# Shaping an antibody Fv against a Leptospira DUF1508 protein

The target is a DUF1508 domain-containing protein from Leptospira.

Target sequence: MKQYKSCLGVSELSNWKFFYKETSNGIYHFLGLRNSGNEVSYHGEGYDEVLSKCIEFAKIVEKNIQNI

Starting Fv, numbered sequentially along each chain: VH: QVQLVQSGSELKKPGASVKVSCKASGYPSDLPKVNWVRQAPGQGLEWMGWIIAEPDVQTYAQGFTGRFVFSLDTSVSTAYLQISSLKAEDTAVYYCARNLRNQSSNSIYYNLLKVWGQGTTVTVSS VL: DIQMTQSPSTLSASVGDRVTITCRASQSIGNYLAWYQQKPGKAPKLLIYKASTLHSGVPSRFSGSGSGTEFTLTISSLQPDDFATYYCQQGIIVPLTFGQGTKLEIK

The predicted pose of the binder on its target:
């Protein structure tokens, strides 16, 4: 199983960095890390779909933080 | 079951340095994110910060941005806390702690501390 | 920073009592709250996360409730093993912060 690689081009979540890895059976595992340490993850088939879901989770966290 | 095993108690003089180790053992033994927590005698818990292995990120709480350094050696599954220029007020129990990520789950993770080391007592006295 | 305030600081109770410990956050934290138990000379132990979710292996007499700024930990029937100090902790934003603790003493 390969180490996580950085995702480029996720500009709308400046407090976040996203990473991914692909398993030998074609499953993508995404990890989102906020500079506050909040984490989100998602896995499945299809790079763009999995990334989109992971971003969706990160936006939920951002909304919760903005309401403080 | 993962366990965090910390190095033994330390007796130090003011001005010295100490390096506390925190080794992960059992399964899974990786250390993706390690928290450090201080507890002074008779006092509550105080979050010091964390180190994240990948990406390589250290975050320190405001009171810990100077003499306190977190590091990680992934080849031996060990996290370290180094305290330099020790002061009497550094006398405390130092804990390492981590969350466990659910590898098969699609989720939002809470910043919580599921697994704790046994603690390392650092005593600083003249 | 989000300040966490627990009450009471010390609570004396008898075996079999129902006890309630309160935790207040200085700002809304949603359900990003955890409760820990710490016995003398031991590391803290996670009891509850997400305000109300019981951690694996924790007795069902423990329960948590609340959201936003007000949270409670309840022990429905106090046992001798429950003598400890209890801490709440917010996990929504850095720095992570704990309450000052509640020492539960058994009469």
């Amino acid at each position: 199983m390969k180490q996580y690689k950085s995702c480029l081009g996720v500009s709308e979540l400046s407090n976040w960095k996203f990473f991914y890895k692909e398993t030998s059976n074609g499953i993508y595992h995404f990890l989102g890390l906020r500079n506050s340490g909040n984490e989100v993850s998602y896995h499945g088939e299809g790079y763009d779909e999995v990334l989109s879901k992971c971003i969706e989770f990160a936006k939920i966290v951002e909304k919760n933080i903005q309401n403080i | 079951q993962v366990q965090l095993v910390q190095s033994g108690s330390e007796l130090k003089k003011p001005g010295a340095s100490v390096k506390v180790s925190c080794k992960a053992s059992g399964y899974p033994s990786d250390l993706p994110k390690v928290n450090w927590v201080r507890q002074a005698p008779g006092q509550g818990l105080e979050w010091m910060g964390w180190i994240i292995a990948e990406p390589d990120v250290q975050t320190y709480a405001q009171g810990f941005t100077g003499r306190f350094v977190f590091s990680l050696d992934t080849s031996v599954s060990t996290a370290y806390l180094q305290i330099s220029s020790l002061k009497a007020e550094d006398t405390a129990v130092y804990y390492c702690a981590r969350n466990l990520r659910n590898q098969s789950s699609n989720s939002i993770y809470y910043n919580l501390l599921k697994v704790w080391g046994q603690g390392t007592t650092v005593t600083v006295s003249s | 920073d989000i300040q966490m305030t627990q009450s009471p600081s010390t609570l004396s109770a008898s075996v079999g009592d129902r006890v309630t410990i309160t935790c207040r956050a200085s700002q809304s934290i949603g359900n990003y709250l955890a409760w820990y138990q710490q016995k003398p000379g031991k590391a803290p132990k996670l009891l509850i996360y997400k305000a109300s979710t019981l951690h694996s292996g924790v007795p069902s007499r423990f329960s948590g409730s609340g959201s936003g700024t007000e949270f409670t930990l309840t022990i429905s029937s106090l046992q001798p093993d429950d003598f400890a100090t209890y801490y709440c902790q917010q996990g929504i934003i850095v720095p992570l912060t704990f309450g000052q603790g509640t020492k539960l003493e058994i009469k």

Every structure and effect on binding here is a computational prediction, not a measurement.

## Light CDR3 and the target's Ser36 loop

The first variant carries light Val94Asp, replacing a valine that rests against target Ser36. The edit is expected to improve binding, and this variant becomes the running best. The aspartate lies against target Asn35, heavy Trp50 gains a hydrogen bond to that residue's backbone, and heavy Pro55 reaches target Tyr4 and Leu31. A polar side chain may suit this polar loop better than valine.

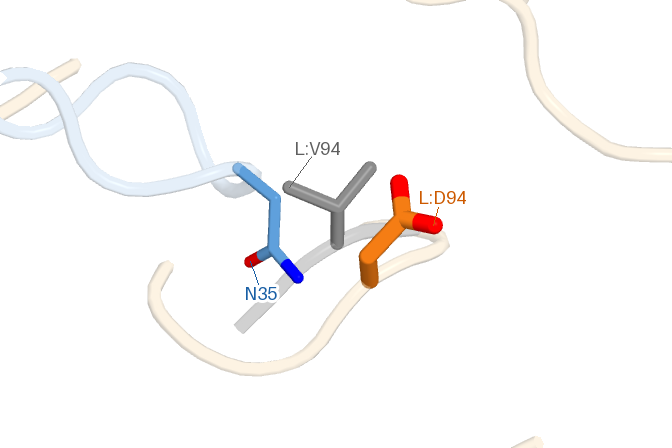
Light Val94Asp beside target Asn35, with the old side chain gray, the new one orange and target residues blue. Here and below, any dashes link polar atoms that lie close in one sampled model; the text counts only contacts that most of the models share.

Heavy Asn111Gly removes a side chain from a residue that touches target Gly37 and hydrogen-bonds with target Ser36 and Asn38. The computed call: far worse. No reliable bound arrangement emerges, perhaps because glycine both gives up contacts and loosens heavy CDR3.

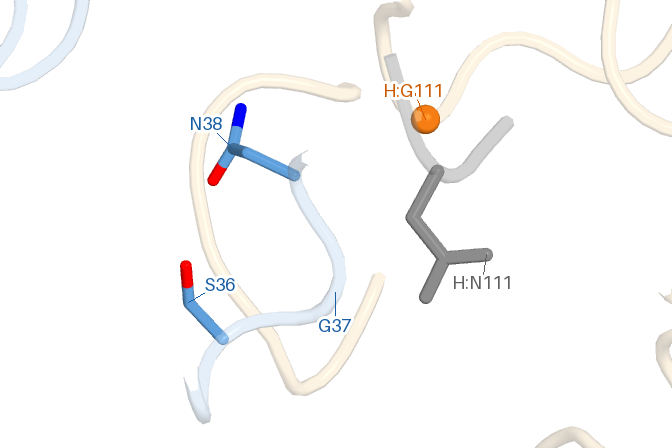
Heavy Asn111Gly with target Ser36, Gly37 and Asn38.

## The CDR3 loops along strand and helix

Next comes heavy Asn106Ala/light Ile92Leu. The asparagine touches target Tyr42 and hydrogen-bonds to the His43 backbone, while the isoleucine contacts target Arg34 and Ile65. Predicted affinity worsens sharply. The alanine meets target Tyr42 and Phe57 without the hydrogen bond, and the leucine contacts target Asn38, Ile65 and Ile68. Heavy CDR2 also loses some packing, but neither edit can be singled out.

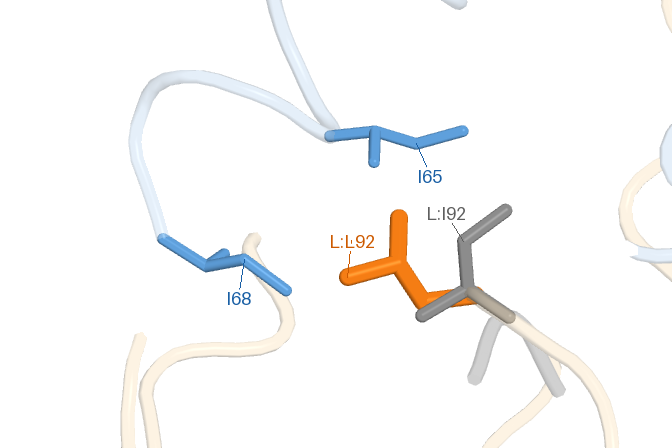
Light Ile92Leu with target Ile65 and Ile68.

Heavy Tyr110Phe/light Gly91Thr/light Ile92Leu is built from the running best. There the tyrosine grazes target Asn38, the glycine's backbone bonds to it, and the isoleucine contacts target Arg34 and Ile65. This variant is predicted to be the weaker binder. The phenylalanine settles against target Asn38 and Val61, and the leucine's backbone bonds to Asn38, but the threonine finds no lasting contact. Added bulk may rearrange this corner.

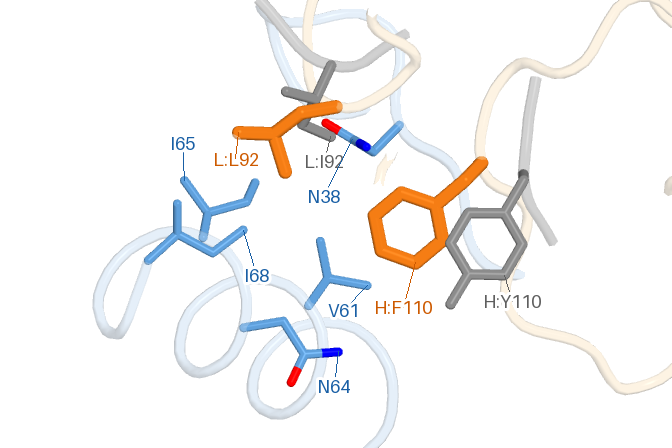
Light Ile92Leu and heavy Tyr110Phe with target Asn38, Val61, Asn64, Ile65 and Ile68.

## Polar contacts and the target's C-terminal end

Heavy Lys33Tyr/Glu54Phe/Asn111Leu replaces a lysine salt-bridged to target Glu39, a glutamate bonded to the target Tyr4 backbone, and the asparagine beside target Ser36 to Asn38. The variant is predicted to bind far worse. It cannot be placed with confidence, plausibly because bulky, less polar groups replace hydrogen-bonding partners.

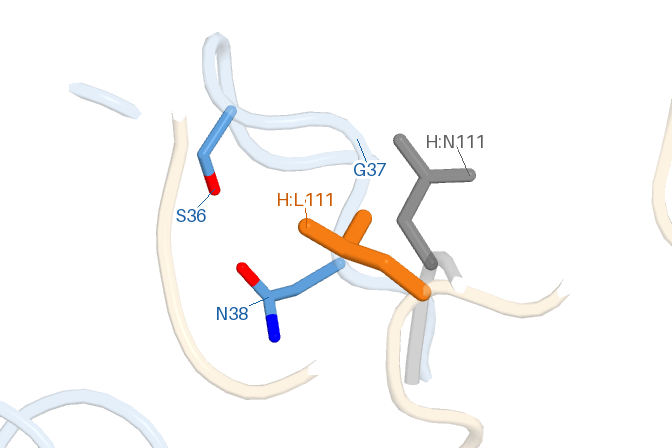
Heavy Asn111Leu with target Ser36, Gly37 and Asn38.

Light Gly30Ala/Tyr32Ala/Asp94Glu changes a glycine paired backbone to backbone with target Ile65, a tyrosine against target Asn64 and Ile65, and the aspartate beside target Asn35. Under these edits, modelled affinity moves steeply downward, with no dependable complex. Losing the aromatic ring is one possible cause, though it is not isolated.

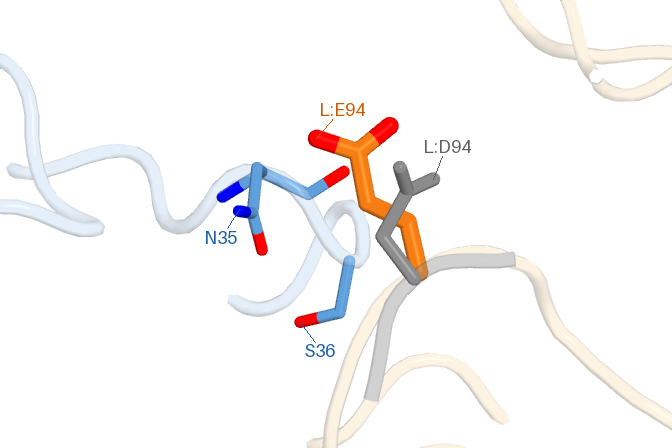
Light Asp94Glu with target Asn35 and Ser36.

## Heavy CDR3 and its flanking loops

Heavy Asn106Thr changes only the asparagine that contacts target Tyr42 and His43. It is expected to weaken binding greatly. Threonine gives up those contacts and leans on target Phe57 instead. Its side chain branches next to the backbone, which may fit this part of the loop poorly.

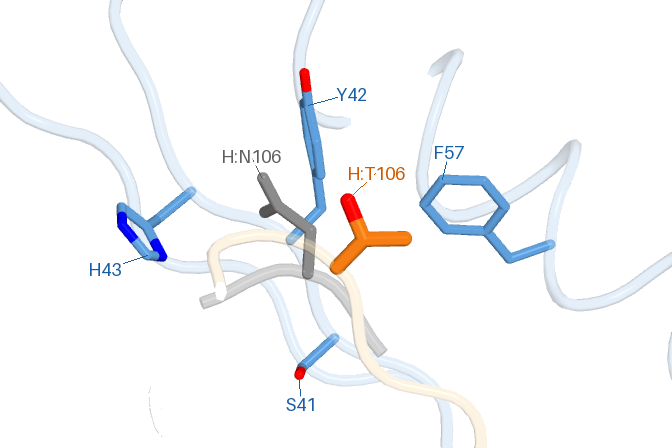
Heavy Asn106Thr with target Ser41, Tyr42, His43 and Phe57.

Heavy Tyr110Leu/light Ser28Trp replaces the tyrosine grazing target Asn38 and a serine hydrogen-bonded to the target Ile65 backbone. The prediction: far worse. The binding geometry becomes uncertain. Tryptophan may be unable to stand in for a small hydroxyl group, though the heavy edit could also contribute.

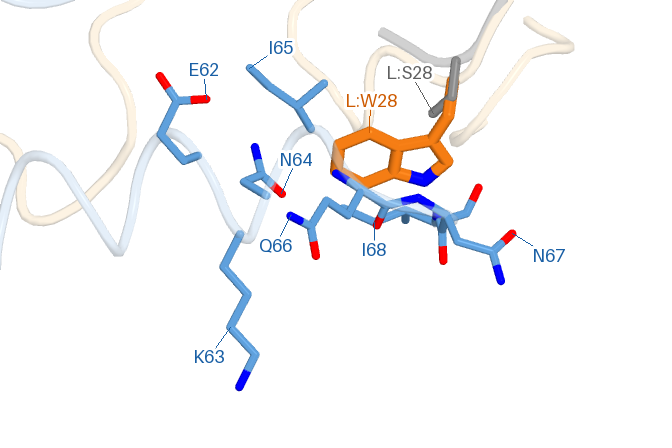
Light Ser28Trp with the target stretch from Glu62 to Ile68.

Heavy Ser105Asn enlarges a serine that only brushes target Ser41, Tyr42 and His43. Computed affinity worsens greatly. The asparagine holds no steady contact, and the Fv shifts, bringing light Ile93 against target Ser36 and Ile68. Such faint original contacts do not explain so large an effect.

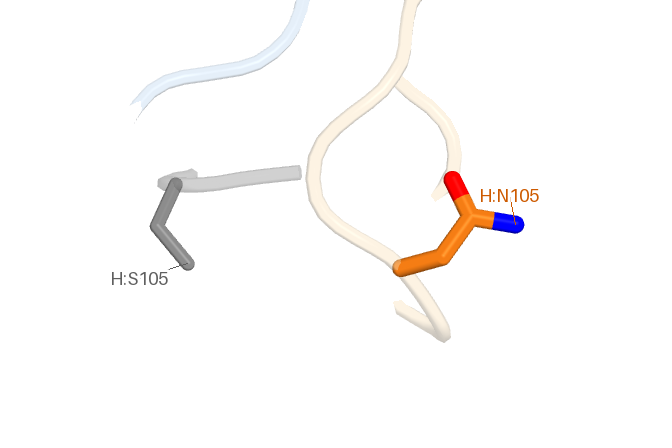
Heavy Ser105Asn, with no target residue close enough to draw.

The heavy Glu54Gln variant neutralizes the glutamate that lies against target Tyr4 and bonds to its backbone. It is predicted to be much the weaker binder. Glutamine touches target Gln3 and Tyr4 but lacks that bond, and heavy Trp50 and Asn111 lose bonds to target Asn35 and Asn38, respectively. The carboxylate, a stronger hydrogen-bond acceptor, may help anchor this edge.

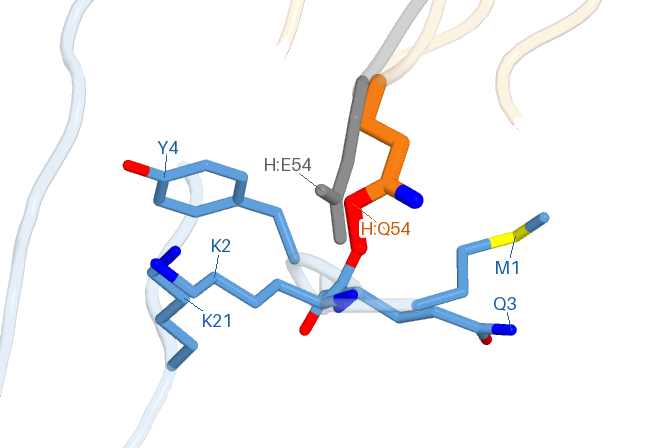
Heavy Glu54Gln with target Met1, Lys2, Gln3, Tyr4 and Lys21.

Light Ser28Gly removes the hydroxyl that bonds to the target Ile65 backbone. The variant is expected to bind far worse, and no trustworthy placement is found. The missing bond, extra flexibility in light CDR1, or both could be responsible.

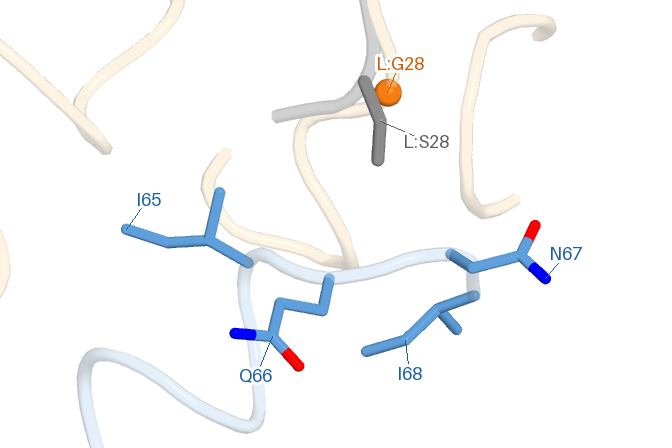
Light Ser28Gly with target Ile65, Gln66, Asn67 and Ile68.

Heavy Asn106Val returns to the asparagine beside target Tyr42 and His43. Under this edit, predicted affinity falls sharply, and the complex is too uncertain to read contacts from. Valine branches as threonine does, supporting the idea that this shape suits the loop poorly.

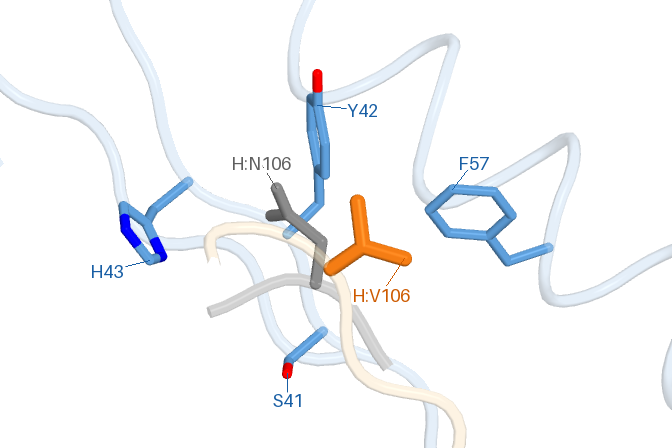
Heavy Asn106Val with target Ser41, Tyr42, His43 and Phe57.

## The hydrophobic patch and the paired strand

Heavy Ile108His/heavy Asn111Gln/light Tyr32Ser alters an isoleucine nestled among target Val40, Phe57, Ile60 and Val61, the asparagine at the target's Ser36 loop, and the tyrosine against target Asn64 and Ile65. The combination is expected to weaken binding severely. No convincing complex is modelled. Polar histidine in a hydrophobic patch is a likely cost, but the other edits may share the blame.

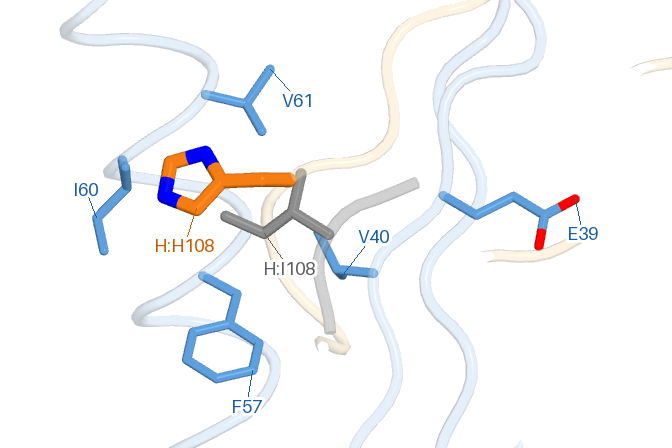
Heavy Ile108His with target Glu39, Val40, Phe57, Ile60 and Val61.

Heavy Ser107Gln/Tyr109His/Asn111Asp changes the serine and tyrosine whose backbones pair with target Ser41 and Glu39, plus the asparagine at the target's Ser36 loop. The computed call: worse. The pairing survives, as main-chain bonds often do, and the histidine adds a bond to target Ser41. The aspartate, however, merely skims target Gly37, so the lost asparagine contacts may account for the decline.

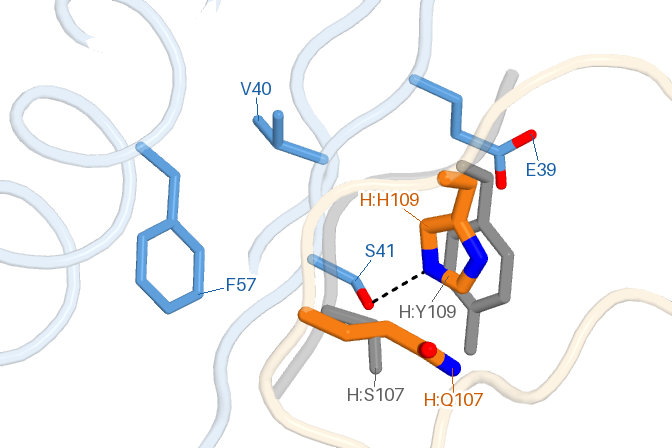
Heavy Tyr109His and Ser107Gln with target Glu39, Val40, Ser41 and Phe57.

## Heavy CDR2 and the tip of heavy CDR3

Heavy Pro55Val/Ser105Pro replaces a proline lying on target Tyr4, Phe19, Leu31 and Leu33, and the serine brushing target Ser41 to His43. Predicted affinity improves, making this the running best. The valine keeps those contacts except Leu33, and the new proline rests on target His43. Heavy Thr74 reaches target Met1, while heavy Trp50 lets go of target Asn35 and Ser36. Proline may steady heavy CDR3 in a useful shape, although the edits are not tested apart.

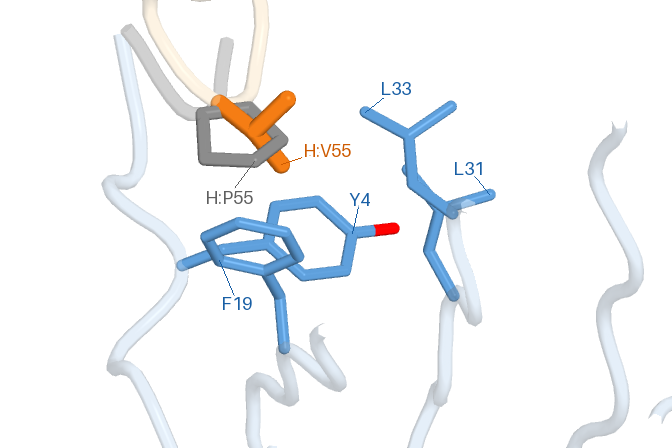
Heavy Pro55Val with target Tyr4, Phe19, Leu31 and Leu33.

Heavy Val57Gln/heavy Asn106Gly/light Ile92Leu is built from that design. There the valine touches target Leu33, the asparagine target Tyr42 and His43, and the isoleucine target Asn38, Ile65 and Ile68. The variant is predicted to be the stronger binder and becomes the running best.

The glutamine hydrogen-bonds to target Lys17 and lies across Phe19 and Leu33. The glycine makes little contact, but neighboring heavy Pro105 now pairs with the target His43 backbone. The leucine loses target Ile65, and the salt bridge to target Glu39 passes from heavy Lys33 to heavy Arg101. Proline followed by glycine favors tight turns, which may let the backbone take over the asparagine's job, though no edit earns the credit alone.

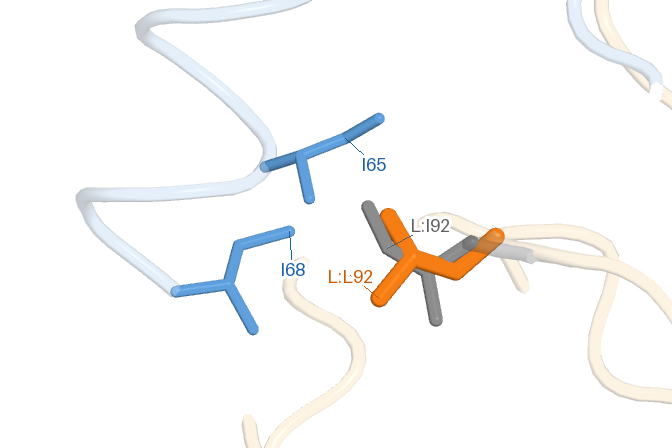
Light Ile92Leu with target Ile65 and Ile68.

Heavy Asp56Gly/Gln103Asp changes an aspartate with no persistent target contact and a glutamine that just reaches target His43. The variant is predicted to bind about equally, so the running best stays. The glycine grazes target Lys2, the new aspartate finds no regular partner, and heavy Gln57 loses its bond to target Lys17. Both positions seem peripheral, and that bond may be dispensable.

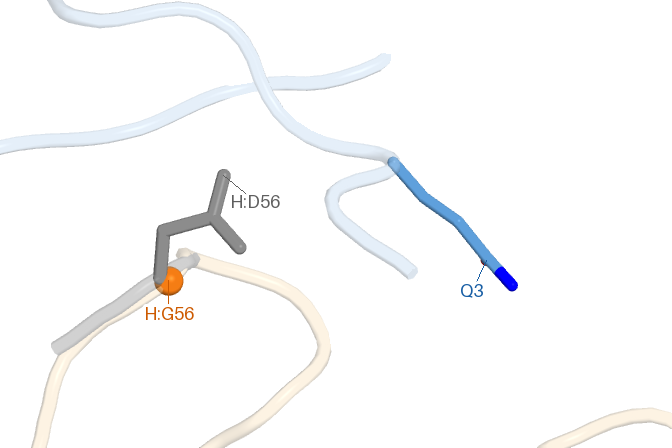
Heavy Asp56Gly with target Gln3.

## What this target wants from a binder

The overall best design carries heavy Pro55Val/Val57Gln/Ser105Pro/Asn106Gly and light Ile92Leu/Val94Asp. It is predicted to bind far better than the start, with a confidently modelled interface.

Final Fv: VH: QVQLVQSGSELKKPGASVKVSCKASGYPSDLPKVNWVRQAPGQGLEWMGWIIAEVDQQTYAQGFTGRFVFSLDTSVSTAYLQISSLKAEDTAVYYCARNLRNQSPGSIYYNLLKVWGQGTTVTVSS VL: DIQMTQSPSTLSASVGDRVTITCRASQSIGNYLAWYQQKPGKAPKLLIYKASTLHSGVPSRFSGSGSGTEFTLTISSLQPDDFATYYCQQGLIDPLTFGQGTKLEIK

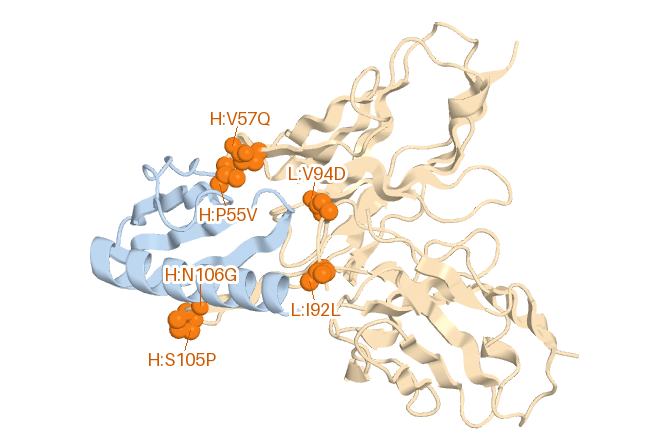
The whole final complex, with the target pale blue, the binder pale orange and side chains that differ from the start as orange spheres.

The predictions favor a heavy CDR3 that runs alongside the target's strand, with heavy Pro105, Ser107 and Tyr109 bonding backbone to backbone with target His43, Ser41 and Glu39. Heavy Ile108 supplies a hydrophobic side chain for the patch of target Val40, Phe57, Ile60 and Val61, and a positive residue, here heavy Arg101, meets target Glu39.

On the flanks, they favor nonpolar surface from heavy Trp50, Ile52 and Val55 against target Tyr4, Phe19, Leu31 and Leu33, joined by the long side chain of heavy Gln57. Heavy position 54 does better with glutamate than glutamine. In the light chain, the favored design puts Asp94 at the target's Ser36 loop, and Tyr32 and Leu92 against target Ile68.

The predictions argue against threonine or valine at heavy 106 and asparagine at heavy 105. Glycine at heavy 106 is supported only alongside heavy Pro105 and its companion edits. They also favor keeping heavy Asn111 and light Ser28. Neither is among the final design's main contacts, yet every variant that replaces either is predicted to bind worse.